Mutational analysis of a nanobody designed against GlnR

The target is the MerR-type helix-turn-helix domain of the transcriptional regulator GlnR from Bacillus anthracis: LFPIGIVMDLTQLSARQIRYYEEHNLVSPTRTKGNRRLFSFNDVDKLLEIKDLLDQGLNMAGIKQVLLM

The starting binder is a nanobody, numbered sequentially rather than by an antibody scheme: QVQLQESGGGLVQPGGSLRLSCAASGFTFSDYDMSWVRQAPGEGREWVSDITSSLGNTFYADSVKGRFTIARDNVKNTLYLLMDSLKSDDTAVYYCARQRPPDDSDSDDDFDHWGQGTQVTVSS

Backbone model:
């Protein structure tokens, strides 16, 4: 499991962007007892795919169609 | 003390362009991810754009992608928003906002400091 700071380094996303994708149900990290986010390998893979789609020029609506369908 | 001061707003015709600036002081600007957020009359605040501190990666709301460009100058401690192809729907107060550091246990709030805002009005 990965803390958000490591995920930011791996994906080149900001903390705000990662929280935004969680809000839109594109990733679902678990929480520690201290309420910190922990990301699985699957969560990181999803975020890397989001970053790749952004780099390809997709907007949020397009990313949701790709990943939530 | 942290200060964010926006400028560059004004009245512009549809299809026009503006550059907004946000002068930052009272903190190490280069350590923080930054955002633009706007609020149209009678509406809630709408996130517009982010820029990261480390590599300068940029992100845009769907409503502005392709028309707006966020940039930062860490030497001048200044955040910018270049707005092209302006539409009446872009009329709003535009705020410079500092993103809260990650893993802050106090809150899930995205921002810990805001500027006073600068008015952008796009009139036909």
């Amino acid at each position: 499991l990965f803390p958000i700071g490591i995920v930011m380094d791996l994906t080149q996303l900001s903390a705000r962007q990662i929280r935004y994708y969680e809000e839109h149900n594109l990733v679902s990290p678990t929480r520690t007892k201290g309420n910190r986010r922990l990301f699985s390998f699957n969560d990181v893979d999803k975020l890397l795919e989001i970053k790749d789609l952004l780099d390809q020029g997709l907007n949020m609506a397009g990313i949701k169609q790709v990943l939530l369908m | 003390q942290v200060q964010l001061q926006e400028s560059g707003g004004g009245l512009v015709q549809p299809g026009g362009s503006l550059r907004l600036s946000c002068a930052a002081s009272g903190f190490t600007f280069s350590d923080y991810d930054m955002s633009w957020v706007r609020q149209a009359p009678g509406e809630g605040r709408e996130w517009v754009s982010d820029i990261t501190s480390s590599l300068g990666n940029t992100f845009y709301a769907d409503s502005v992608k392709g028309r707006f460009t966020i940039a930062r100058d860490n030497v001048k401690n200044t955040l910018y928003l270049l707005m092209d192809s302006l539409k009446s729907d872009d009329t709003a107060v535009y705020y410079c906002a500092r993103q809260r550091p990650p893993d802050d246990s106090d809150s899930d709030d995205d921002f810990d400091h805001w500027g006073q805002g600068t008015q952008v009005t796009v009139s036909s």

All structures and effects on binding are computational predictions, with no experimental measurement behind them.

In the first trial, the variant with D33T, D50Y, P102W and D109Q is predicted to bind far more weakly than its parent, the starting design. In the parent, D50 of CDR2 forms a salt bridge with target R16 and a hydrogen bond with target Q17. Binder P102 rests on target M8, while D33 and D109 only graze the target. The variant cannot be placed reliably, so its contacts are unknown. Loss of the charge facing target R16 is a plausible cause, although no mutation is isolated.

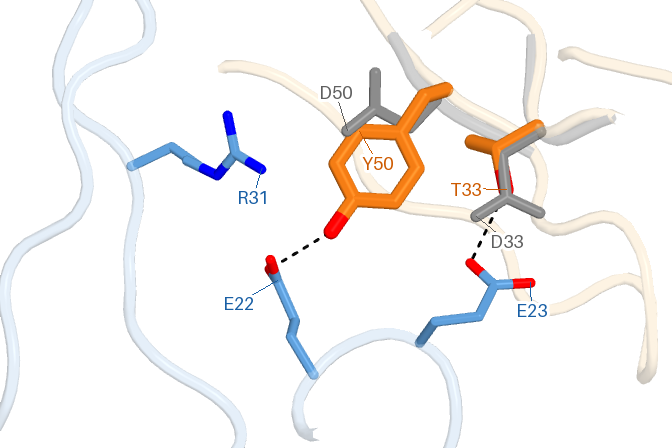
D50Y and D33T, with the parent laid onto the new pose, old side chains in gray, new ones in orange, and target E22, E23 and R31 in blue. Only one of the repeated predictions is pictured each time, with dashes for its possible hydrogen bonds; the text counts only contacts that most of the models share.

The binder with P101D underperforms the parent in predicted binding. Neither residue at this CDR3 position makes a lasting target contact. Elsewhere, binder D62 loosens its hold on target M60 and A61, and binder Q99 leaves target R16, while contacts appear with target S14, A15 and N35. Proline may help indirectly by restricting the shape of the loop.

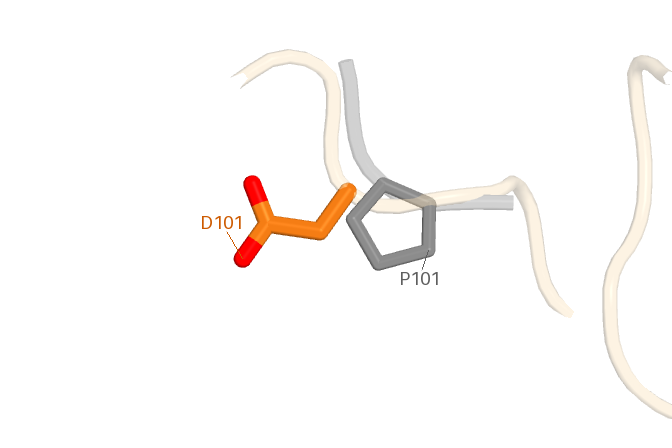
P101D, with no target residue near enough to be drawn.

Here D50Q and F59H are examined, and computed binding is greatly diminished by them. The parent's F59 lies against target L13, Q17 and L54, a partly hydrophobic patch suited to a phenyl ring. Histidine is more polar, and glutamine lacks the charge that pairs with target R16. Either could matter, but there is no dependable structure to distinguish them.

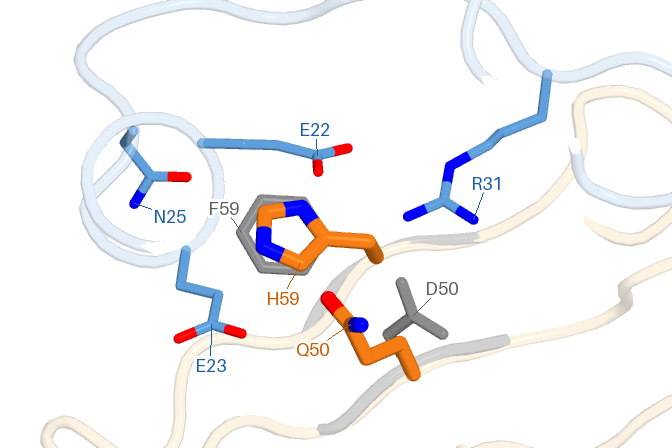
F59H and D50Q, with the parent overlaid on the new pose, and target E22, E23, N25 and R31.

With D50E and D110E on the binder, predicted binding is sharply down against the parent. Both aspartates pair with target R16, and binder D110 also bridges to target R19. Glutamate keeps the charge and adds a methylene group, yet the variant finds no convincing pose. This suggests that the reach of the carboxylate matters at one or both positions.

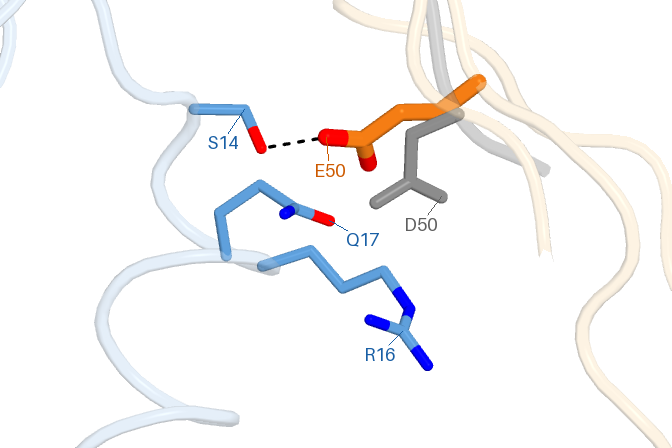
D50E with target S14, R16 and Q17.

Following S35Y and D50V, modelled affinity decreases steeply relative to the parent. The small binder S35 sits at the edge of target R16, which binder D50 engages directly. Tyrosine could crowd this site and valine cannot balance its charge, though the variant's uncertain placement leaves both ideas as inferences.

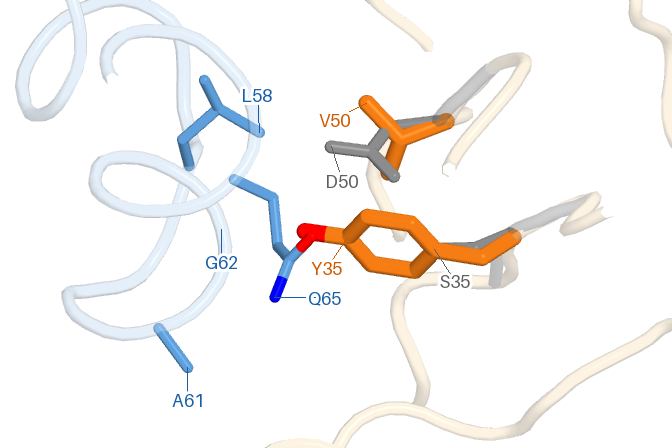
D50V and S35Y, with the parent overlaid on the new pose, and target L58, A61, G62 and Q65.

In the T52L variant, the predicted association is weaker than in the parent. Leucine touches target S14, as threonine does, but binder D50 loses its hydrogen bond to target Q17 and binder D110 its salt bridge to target R16. The larger CDR2 side chain may shift the binder, and new CDR3 contacts with target I4, R19 and R36 apparently fail to compensate.

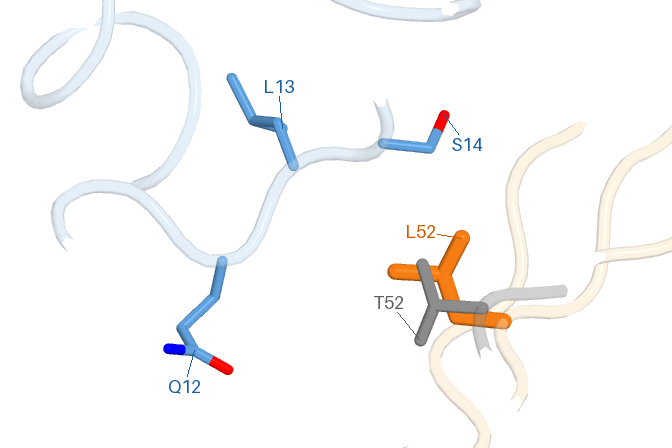
T52L with target Q12, L13 and S14.

The binder with D50E, F59H, Q99Y and F111W is predicted to underperform the parent by a wide margin. In the parent, Q99 and F111 of CDR3 join D50 around target R16. Enlarging all three may overfill that space, while histidine may suit the target's leucine patch less well. No trustworthy pose is available to check this.

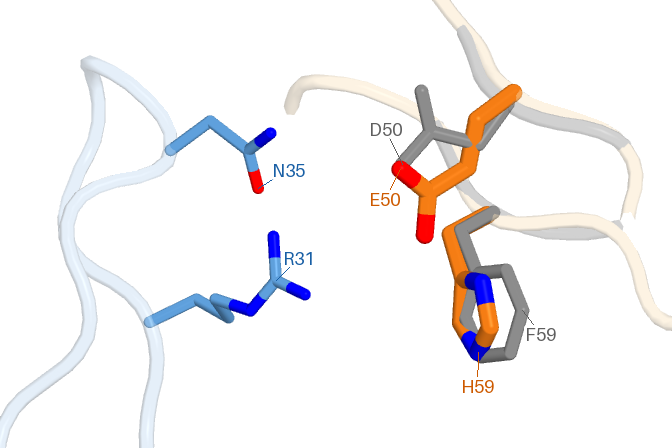
D50E and F59H, with the parent overlaid on the new pose, and target R31 and N35.

Next D50R, L55Q, N57T and D103Y are examined, and predicted binding is severely diminished. In the parent, L55 leans on target Q12, N57 hydrogen bonds to that residue's backbone, and D103 skims target I4, R36 and R37. The new complex is poorly defined, but an arginine in place of the acid facing target R16 would be expected to repel it.

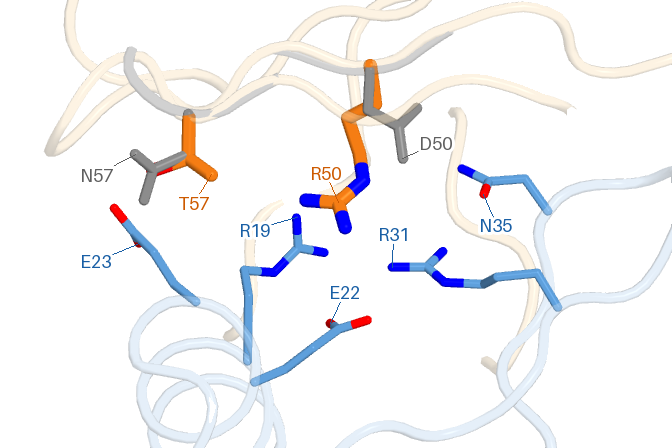
D50R and N57T, with the parent overlaid on the new pose, and target R19, E22, E23, R31 and N35.

With S54L, S105Q, S107D and F111Y on the binder, computed binding is essentially flat, and the parent is kept. Binder position 54 still has no steady partner, Q105 and D107 make only glancing contacts, and Y111 lies against target R16 as phenylalanine does. The hydrogen bond from binder D50 to target Q17 and the salt bridge from binder D110 to target R16 disappear, perhaps offset by new packing on target I4 and S14.

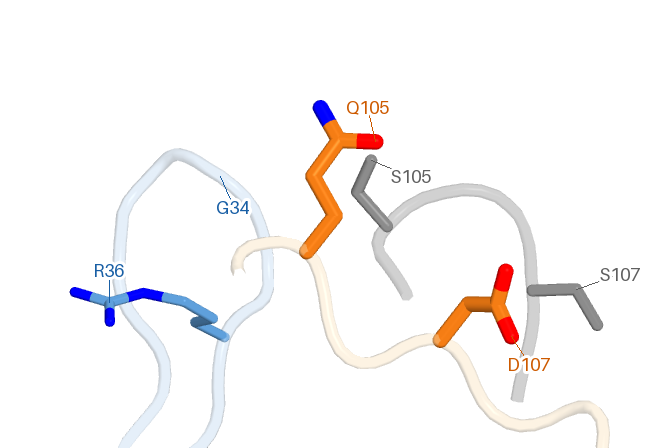
S105Q and S107D with target G34 and R36.

Following S105D and S107D, predicted affinity increases slightly, and this variant becomes the parent. Whereas binder S105 only brushes target G34, D105 forms a salt bridge and a backbone hydrogen bond with target R37. Binder position 107 has no stable contact before or after, and binder D108 loses its salt bridge to target R31. Added negative charge plausibly suits this arginine-rich face of the target, although the two mutations are not separated.

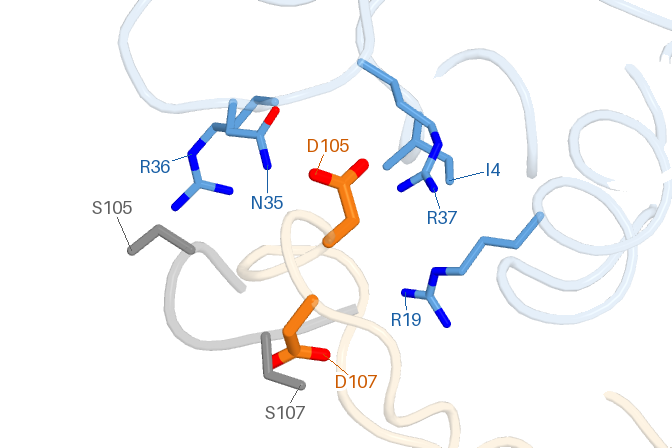
S105D and S107D, with the parent overlaid on the new pose, and target I4, R19, N35, R36 and R37.

In the variant with N57D, P102D, D105E and F111Y, modelled binding is probably weaker than in the parent. Binder position 57 trades its hydrogen bond to the backbone of target Q12 for a salt bridge with target K51, and D102 only grazes target M8, against which proline packs. Binder E105 rests on target G34, leaving target R37 to binder D103. Binder D50 and D110 again lose their respective hydrogen bond to target Q17 and salt bridge to target R16. The new charge pairs may not repay these losses.

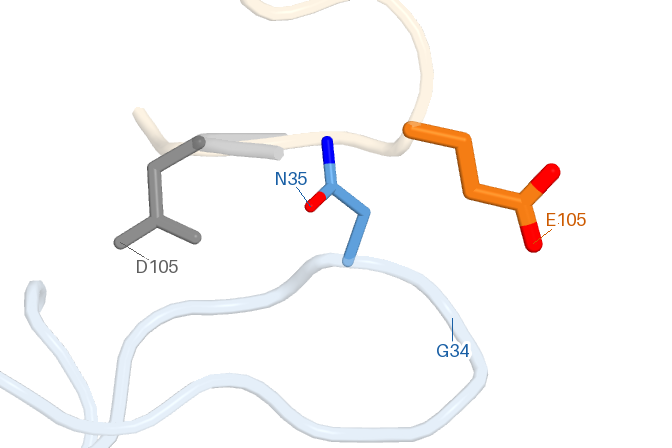
D105E, with the parent overlaid on the new pose, and target G34 and N35.

The binder with D50Q, F59Q, D103E and D105Y falls far short of the parent in predicted binding. The parent's D103 has no steady partner, but the other mutations remove acids paired with target R16 and R37 and the ring covering target L13 and L54. Without a reliable pose, their contributions cannot be told apart.

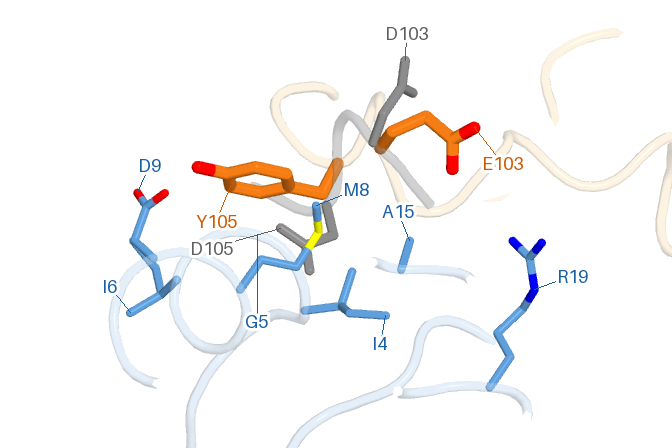
D105Y and D103E, with the parent overlaid on the new pose, and target I4, G5, I6, M8, D9, A15 and R19.

When D108G is examined alone, computed binding is essentially unaffected, and the parent stands. Neither aspartate nor glycine holds the target here, while the neighboring binder D107 gains a salt bridge with target R31 and a hydrogen bond with target N35. The acid at 108 appears dispensable in this already acidic loop.

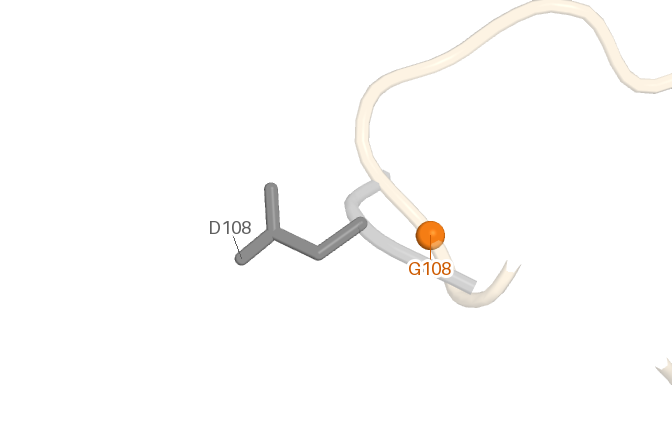
D108G, with no target residue near enough to be drawn.

With P102F on the binder, predicted binding is up against the parent, and the mutation is carried forward. Proline packs only against target M8, whereas phenylalanine spreads across target I4, G5 and M8. Binder D105 also gains a salt bridge with target R36, while binder T52 leaves target S14. Glycine leaves room on a helix surface, so the gain probably comes from a broad ring settling over target G5 between hydrophobic neighbors. This agrees with the poor contact made by aspartate at the same position.

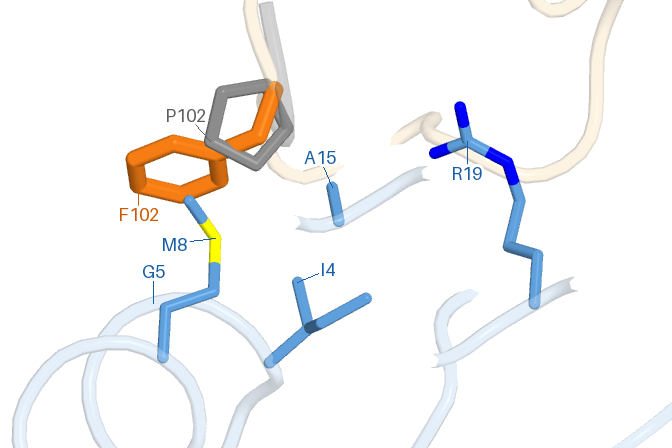
P102F with target I4, G5, M8, A15 and R19.

Following T28D, L55G, N57H and D108G, expected affinity increases slightly, and all four pass into the new parent. Binder H57 packs against target Q12, replacing the hydrogen bond from asparagine to its backbone. L55G removes what is by now a marginal contact with the same residue, and binder positions 28 and 108 remain without steady partners. Binder R100 also comes near the like-charged target R19, so the contacts do not clearly explain the gain.

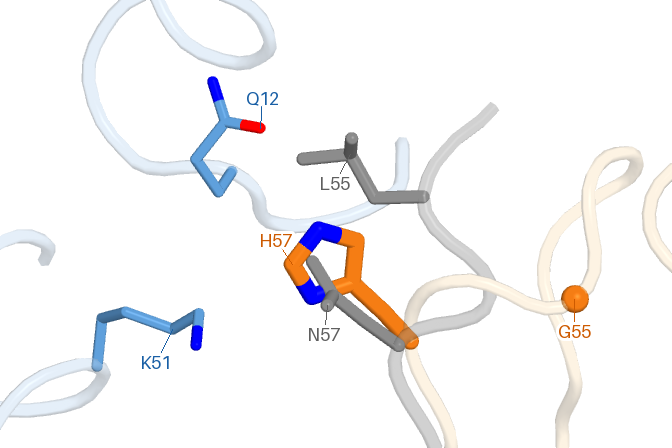
N57H and L55G with target Q12 and K51.

In the H57W variant, predicted binding is far weaker than in the parent. Tryptophan keeps the contact with target Q12 and reaches target K51, and binder D104 engages target R36. However, binder K65 no longer packs against target N59, and binder D106 loses a backbone hydrogen bond to target R37. The bulky indole may displace the binder, though these changes hardly account for so large a decline.

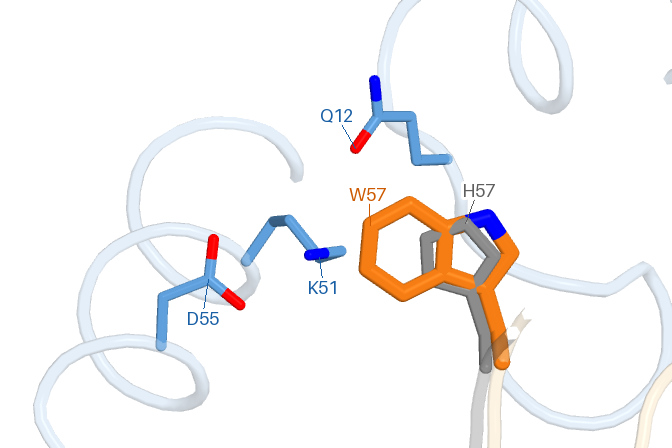
H57W with target Q12, K51 and D55.

The best design overall carries T28D, L55G, N57H, P102F, S105D, S107D and D108G. It is predicted to bind far better than the starting design, with an interface modelled at moderate confidence. Its sequence is: QVQLQESGGGLVQPGGSLRLSCAASGFDFSDYDMSWVRQAPGEGREWVSDITSSGGHTFYADSVKGRFTIARDNVKNTLYLLMDSLKSDDTAVYYCARQRPFDDDDDGDDFDHWGQGTQVTVSS

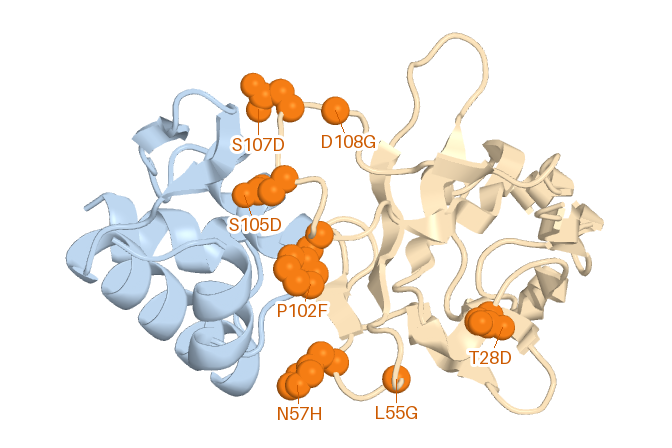
The whole final complex, with the target in pale blue, the binder in pale orange and side chains that differ from the start as orange spheres.

The predictions favor a binder that surrounds target R16, with aspartates at 50 and 110 supplying charge and W47, Q99 and an aromatic residue at 111 supplying packing. Beside this core, binder F59 covers target L13, Q17 and L54, and framework residues D62 and K65 hydrogen bond to the target backbone at L58, M60 and A61. In CDR3, the predictions favor phenylalanine at 102 over target G5 and M8 and, more modestly, aspartates at 105 and 107 facing target R31 and R37.

They disfavor leucine at binder position 52 and tryptophan at 57, where smaller side chains fare better, and aspartate in place of P101. Above all, they favor keeping binder D50. It is never mutated alone, but every variant that replaces it, even with glutamate, is predicted to bind far more weakly.